# A nanobody at the surface of RimO

Our target is the N-terminal MTTase domain of RimO, the ribosomal protein uS12 methylthiotransferase, from Syntrophobacter fumaroxidans. The site we are looking at combines a helix face with a neighbouring strand and loops.

Here is the target: KSAALVSLGCAKNLVDSESMVSQLIELGYEMTPEVSQAALILVNTCGFLESAVRESIDTVLQLAGYKASGSCEKLVVAGCMVQRYGKKLLGLLPEVDLFLGTSHCHALKSFIRDHEA

And here is our starting binder, a nanobody of 126 residues: EVQLVESGGGVVQPGGSLRLSCAASGFGSGIQISYWYRQAAGIERELIASILSDGSTHYVKSVKGRFTISRDNSENTMYLQMNSLRAEDTGLYYCAKVHLSPDPSRPGIIDVRHYWGQGTLVTVSS

Here is the predicted structure of the unmutated complex.
Amino acid sequence: KSAALVSLGCAKNLVDSESMVSQLIELGYEMTPEVSQAALILVNTCGFLESAVRESIDTVLQLAGYKASGSCEKLVVAGCMVQRYGKKLLGLLPEVDLFLGTSHCHALKSFIRDHEA
Amino acid sequence: EVQLVESGGGVVQPGGSLRLSCAASGFGSGIQISYWYRQAAGIERELIASILSDGSTHYVKSVKGRFTISRDNSENTMYLQMNSLRAEDTGLYYCAKVHLSPDPSRPGIIDVRHYWGQGTLVTVSS
Repeated sequence: KSAALVSLGCAKNLVDSESMVSQLIELGYEMTPEVSQAALILVNTCGFLESAVRESIDTVLQLAGYKASGSCEKLVVAGCMVQRYGKKLLGLLPEVDLFLGTSHCHALKSFIRDHEA
Repeated sequence: EVQLVESGGGVVQPGGSLRLSCAASGFGSGIQISYWYRQAAGIERELIASILSDGSTHYVKSVKGRFTISRDNSENTMYLQMNSLRAEDTGLYYCAKVHLSPDPSRPGIIDVRHYWGQGTLVTVSS
């Protein structure tokens, strides 16, 4: 029941990450820096440039490998990239369990509970 | 080095009040989320209250309305005011913090660490 945070992009993401991390702790997760051992991986993205978007997608695909070869049960991608690109990401990142735009970061706990139900 | 030191536990009658303190030291820059947990004998440690960097608070149902988490940023101290105490509130109370800080050597990586205090005992009995 561990969770890891991978934060991509600018310092503004730290504040959004705080909110989402606290919600994971309310769900009973313990935060770990060891991404390969985490049952939930939360990626907080920025998507202000095409090159940053490509790097973010590549990172998410690498992390998705932990669903097959590691402990990852749930991969959650949130933040600016999701807010900006929405449905376009579904086909590119099929391993992602939840996408949350910046307008929905406050509701992470609710989406995880609904997904598990 | 990071240290969290609880104080203020003790014995109190039902209906009474206690104020717990948690003095923190050794934290660098970043964001700290502050928590109180409690553990009764034979039960798993339970999260009971949190306070985020913006001051927003959350409580579990069993303590909401009776307990108040707060902090004094100038002293790196947080508090738990416990009112209307009941026998089921008896237990070992822990402060905890989760520290989010950017890793200066790995751009884009946020280091997230969970820190625990030693616990302070609260006994509610007639």

Numbering runs sequentially along each chain and follows no antibody scheme. Every structure and every effect on binding you will meet comes from computation, not experiment.

At the start, the binder's CDR1 and CDR2 loops gather around E18 on the target helix, while CDR3 reaches across that helix to the strand carrying target L5 and S7. Each step makes substitutions in the best design so far, which I call the baseline.

## CDR3 along the target strand

Step 1 is Y35F+H58I+I110V+D111R. Binder Y35 rests on target I25, and I110 on target S7 and L14, while H58 and D111 just graze target E26 and P33, respectively. If the binder takes these substitutions, its complex is predicted to form less readily.

Binder F35 and V110 keep the old partners, but R111 has no lasting contact. Elsewhere, binder I33 leaves target S22 and L100 leaves target L14. Poorer helix packing may be the cost, though we cannot blame any one substitution.

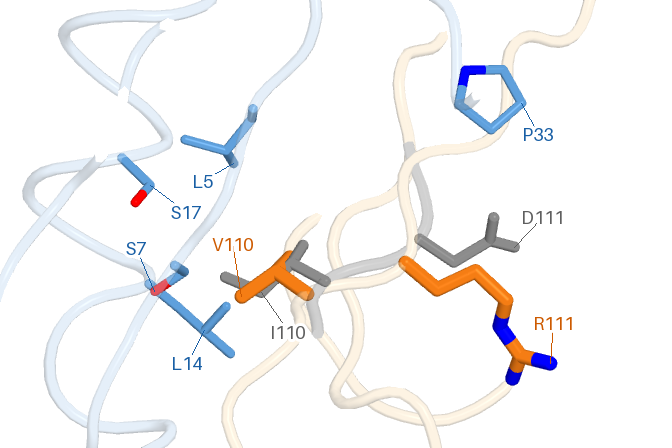
I110V+D111R near target L5, S7, L14 and P33, with old side chains in gray, new ones in orange and target residues in blue. Throughout, dashed lines are the polar contacts of just the one model drawn; a bond that most other predictions lack is treated as absent in the text.

Step 2 is Q32H+V98K+I110L+V112Y. Binder Q32 has no regular partner, V98 lies against target I25, I110 against target S7 and L14, and V112 against target L5 and M31. Given these changes, we would expect greatly diminished binding.

The variant cannot be placed reliably, so there are no new contacts to read. Perhaps a charged lysine and a bulky tyrosine fit poorly where valines meet hydrophobic surface.

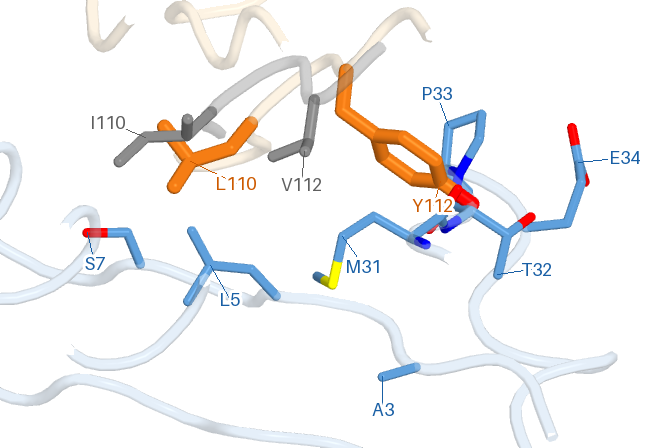
I110L+V112Y, overlaid on the baseline's pose, near target L5, S7, M31 and P33.

Step 3 is G108L, at a CDR3 glycine that brushes target S7 and L8. Set against the baseline, this variant is a weaker predicted binder. The leucine leans on target G9, and that added contact does not explain the decline.

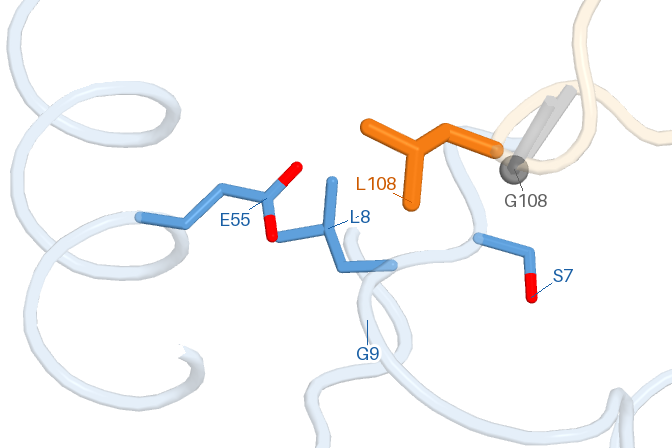
G108L beside target S7, L8, G9 and E55.

## CDR2 and the middle of CDR3

Step 4 is S50G, at a CDR2 serine with no sustained contact to the target. The variant's modelled grip tightens, and it becomes our baseline.

The glycine has no partner either, but binder H58 now settles against target E26. I would infer an indirect effect, in which removing a side chain gives its neighbours room to adjust.

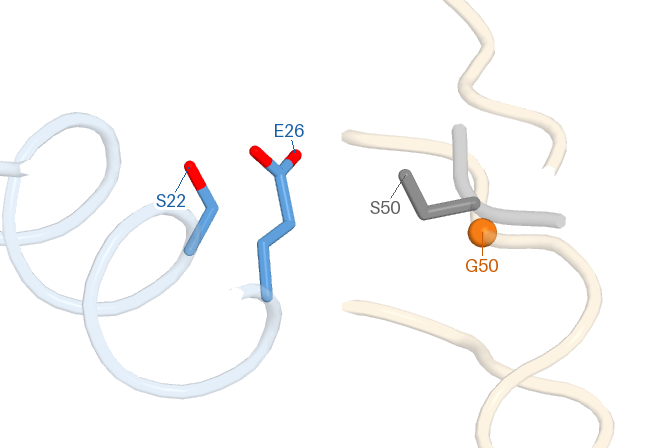
S50G with target S22 and E26.

Step 5 is L100T+G108N. Binder L100 sits on target L14, S17 and E18, and G108 skims target S7, L8 and G9. If the binder undergoes both changes, the complex is expected to form far less readily.

Binder N108 hydrogen-bonds to target E55, but T100 has no steady hold on the target. The likely problem is that a short, polar threonine cannot cover the helix as leucine does, although this pair does not isolate it.

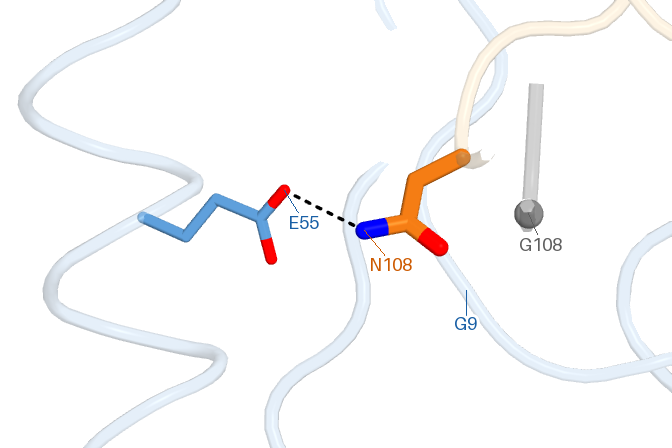
G108N with target G9 and E55.

Step 6 brings back G108L, now alongside S50G, with the glycine still lightly touching target S7, L8 and G9. Given this substitution, expected binding is essentially unaltered, and we keep the glycine.

The leucine meets target G9 and C10 to no evident benefit. Notice that the same substitution can fare differently on different baselines.

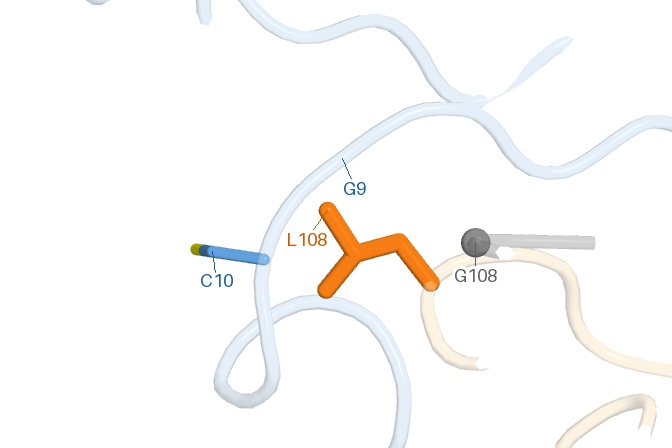
G108L beside target G9 and C10.

Step 7 is H58Y+G108R. Binder H58 lies against target E26, and G108 has those same glancing contacts. Compared with the baseline, the variant is a stronger predicted binder, and we carry both substitutions forward.

Binder Y58 stays on target E26 and R108 forms a salt bridge with target E55, although L100 slips off target L14. The charge pair may help, and so may the larger ring; we cannot separate them.

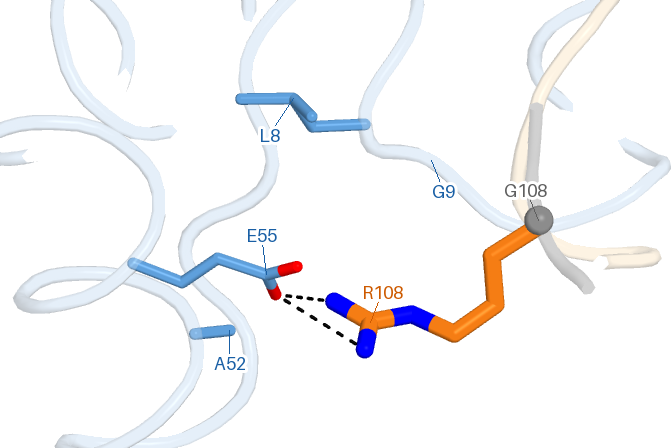
G108R among target L8, G9, A52 and E55.

## The helix face

Step 8 is L100H, where the binder's leucine currently touches target S17 and E18. The predicted grip loosens.

The histidine contacts target E18 and V21, and binder H114 gains a backbone hydrogen bond with target M31. But binder I31 comes away from target E18, and I33 from target S22. A more polar, rigid ring seems to disturb the packing that leucine permits.

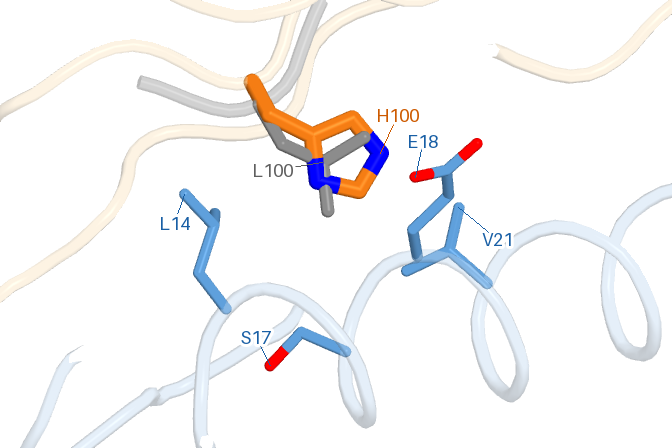
L100H facing target L14, S17, E18 and V21.

Step 9 is Y58K+V98Y. Binder Y58 rests on target E26, and V98 on target I25. If we make this pair, the complex is predicted to form much less readily.

Binder K58 makes a salt bridge with target E26 and Y98 still meets target I25, but the whole binder shifts. It gains some contacts, while L47, L52 and L100 lose target I25, S22 and S17, respectively. Tyrosine may be too large for the valine's place, and a new salt bridge is evidently no guarantee of improvement.

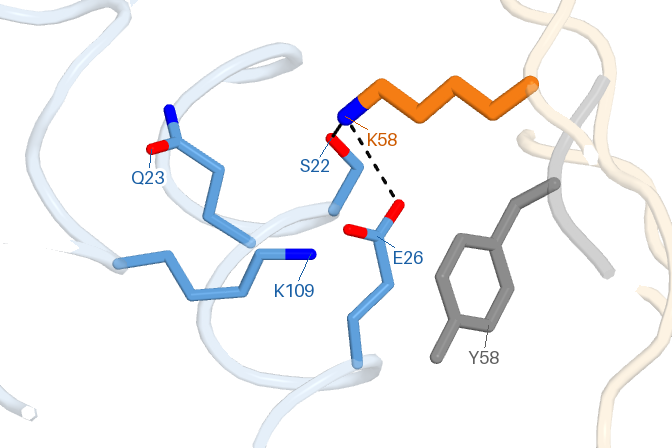
Y58K near target S22, Q23, E26 and K109.

Step 10 is I33K+V112F. Binder I33 touches target E18 and S22, and V112 nestles among target L5, V21 and M31. With these substitutions, we would expect sharply diminished binding.

Binder K33 hydrogen-bonds to target S22, and F112 trades target M31 for E18. Now consider CDR2: binder L52 and S53 lose their packing and hydrogen bonds to target E18. Either larger side chain might crowd that glutamate, and gains near target M31 and P33 do not compensate.

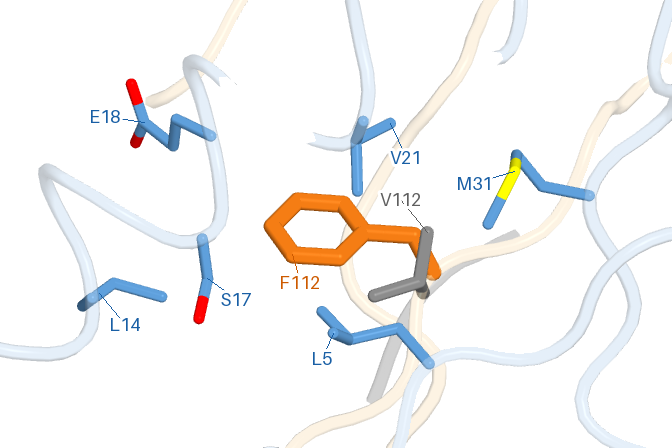
V112F among target L5, E18, V21 and M31.

Step 11 is I31N+I109Q. Binder I31 lies on target L14 and E18, while I109 only grazes target S7 and L8. Set against the baseline, this is a roughly equivalent predicted binder, so neither change is kept.

Binder N31 stays on target L14 and hydrogen-bonds to target E18, and Q109 remains peripheral. The polar bond plausibly makes up for the packing it replaces.

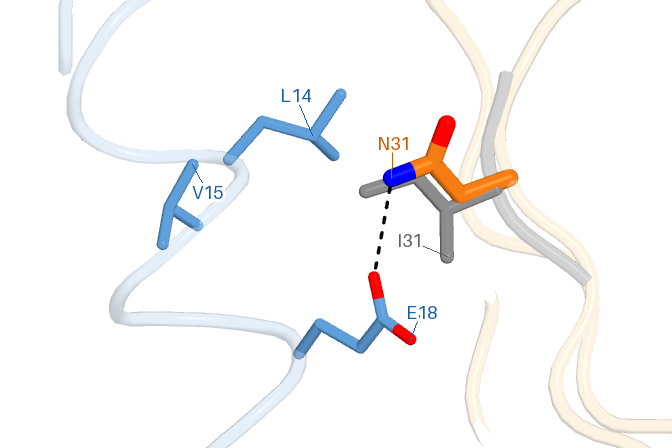
I31N beside target L14, V15 and E18.

## The strand and the loop beyond the helix

Step 12 is Y58P+R108S+I110V+R113K. Binder Y58 touches target E26, R108 pairs with target E55, I110 spans target L5, S7, N13 and L14, and R113 rests on target P33. The variant's computed grip loosens greatly.

Binder S108 gains a backbone hydrogen bond with target G9, but the salt bridge is gone. Binder P58 hardly reaches target E26, V110 keeps only target S7 and L14, and K113 loses its partner. Losses spread across the interface probably add up.

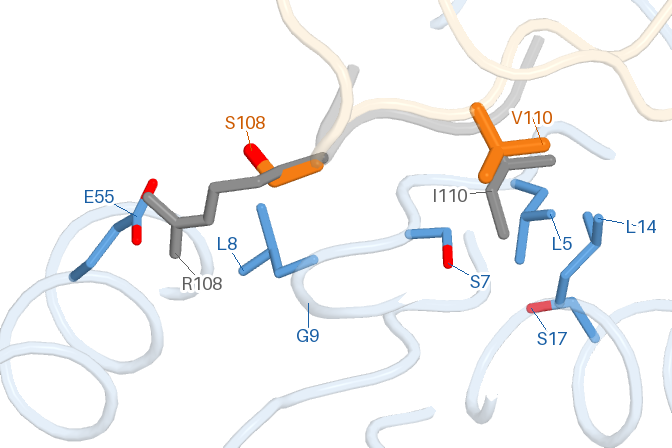
I110V+R108S near target S7, G9, L14 and E55.

Step 13 is G28T+I110V+D111T+H114M. Binder G28 has no steady partner, I110 again spans target L5, S7, N13 and L14, and D111 brushes target P33. Binder H114 lies on target I25 and E30 and hydrogen-bonds to the backbone of target M31. If the binder takes this set, the complex is predicted to form more readily, and we have a new baseline.

Binder V110 now makes a backbone-to-backbone hydrogen bond with target S7, and M114 fits against target I25, E30 and M31. Binder T28 stays clear, and T111 just skims target L5. Further off, framework R45 forms a salt bridge with target E30 and binder L100 adds target L5 and L14, though some contacts to target S22, V21 and E30 go. CDR3 appears to seat better as a whole. Since I110V also occurs in two weaker predicted binders, we should credit only the combination.

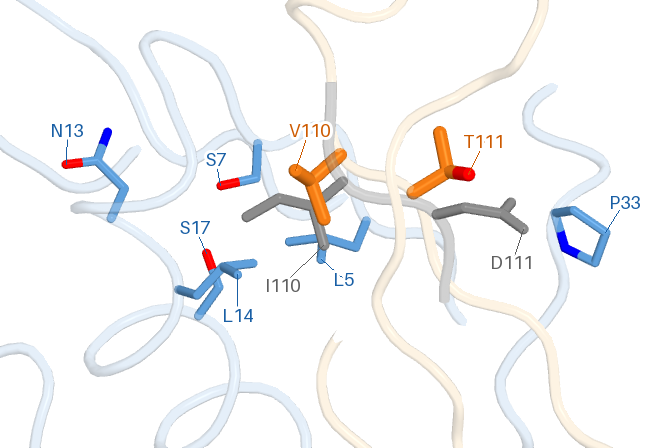
I110V+D111T near target L5, S7, L14 and P33.

Step 14 is I31H+L52R+R113W+M114F. Binder I31 touches target L14 and E18, and L52 target E18 and S22. Binder R113 rests on target P33, and M114 on target I25, E30 and M31. Given these changes, expected binding is much diminished.

Binder R52 pairs with target E26 and W113 stays on target P33, but H31 disengages and F114 retains only target I25. Binder S53 loses its backbone hydrogen bond to target E18, and R45 its salt bridge. The likely reading is that new contacts at target E26 cannot repay losses at target E18 and E30.

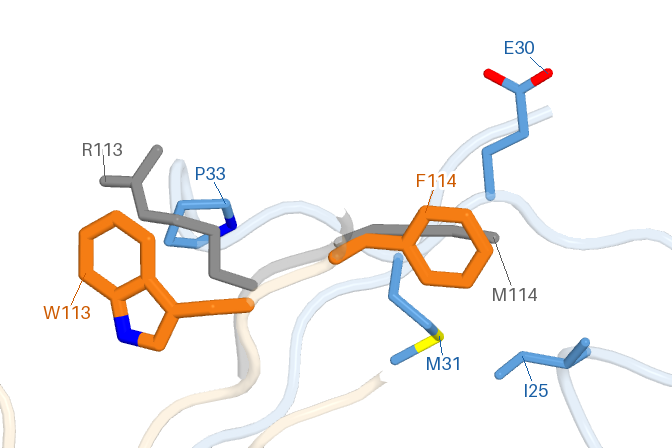
M114F+R113W beside target I25, E30, M31 and P33.

Step 15 is L100I+R113Y. Binder L100 now reaches target L5, L14, S17, E18 and V21, and R113 lies on target P33. Next to the baseline, this variant is a weaker predicted binder.

Binder Y113 keeps target P33 and T111 gains a hydrogen bond to the backbone of target L5, but I100 touches only target E18 and V21, and I109 leaves target L8. Isoleucine is hydrophobic too, yet branches closer to the backbone, which suggests that shape matters here.

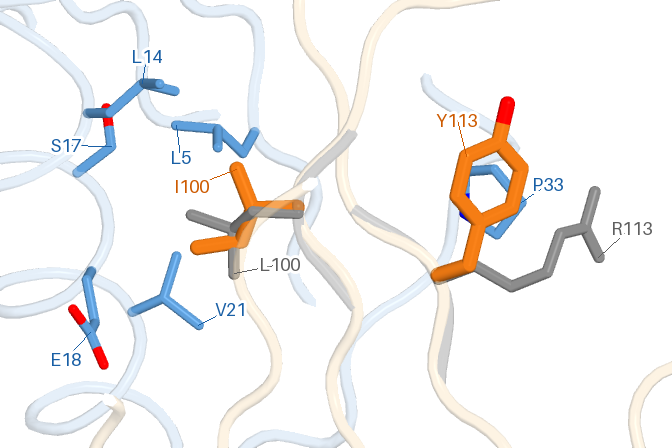
L100I+R113Y with target L5, L14, E18, V21 and P33.

## The whole interface

Our best design is the one from step 13, carrying G28T+S50G+H58Y+G108R+I110V+D111T+H114M. It is predicted to bind far better than the start, with a confidently modelled interface.

Here is its sequence: EVQLVESGGGVVQPGGSLRLSCAASGFTSGIQISYWYRQAAGIERELIAGILSDGSTYYVKSVKGRFTISRDNSENTMYLQMNSLRAEDTGLYYCAKVHLSPDPSRPRIVTVRMYWGQGTLVTVSS

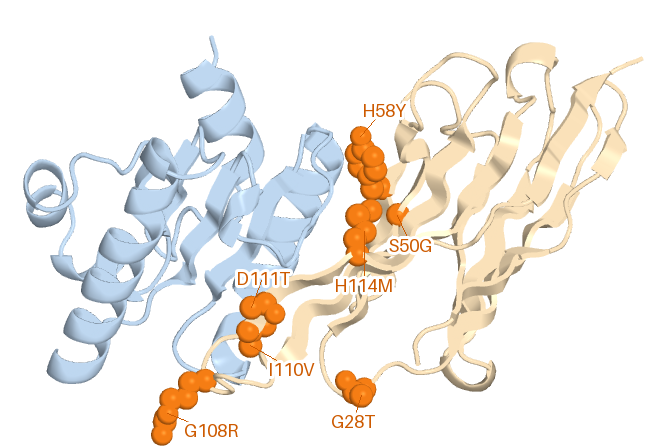
The final complex, with the target in pale blue, the binder in pale orange and side chains that differ from the start as orange spheres.

So what does this target want? The predictions favor aliphatic side chains over target L5, L14, V21, I25 and M31, particularly leucine at binder 100 and compact valines at 98 and 112. They favor keeping target E18 surrounded by binder I31, I33 and L52, with S53 supplying hydrogen bonds, although asparagine is tolerated at 31.

Around that centre, they favor glycine at binder 50, the only gain isolated by a single substitution. Tyrosine at 58 on target E26 is favored together with arginine at 108 reaching target E55. So is the set containing binder V110, T111 and M114, which comes with backbone pairing to target S7 and a salt bridge from binder R45 to target E30.

The predictions argue against replacing binder L100, even with isoleucine, and against bulk or charge at 98 or an aromatic ring at 112, though most of that evidence comes from combined substitutions. They also disfavor gaining a salt bridge or hydrogen bond at the price of the existing fit along the target helix.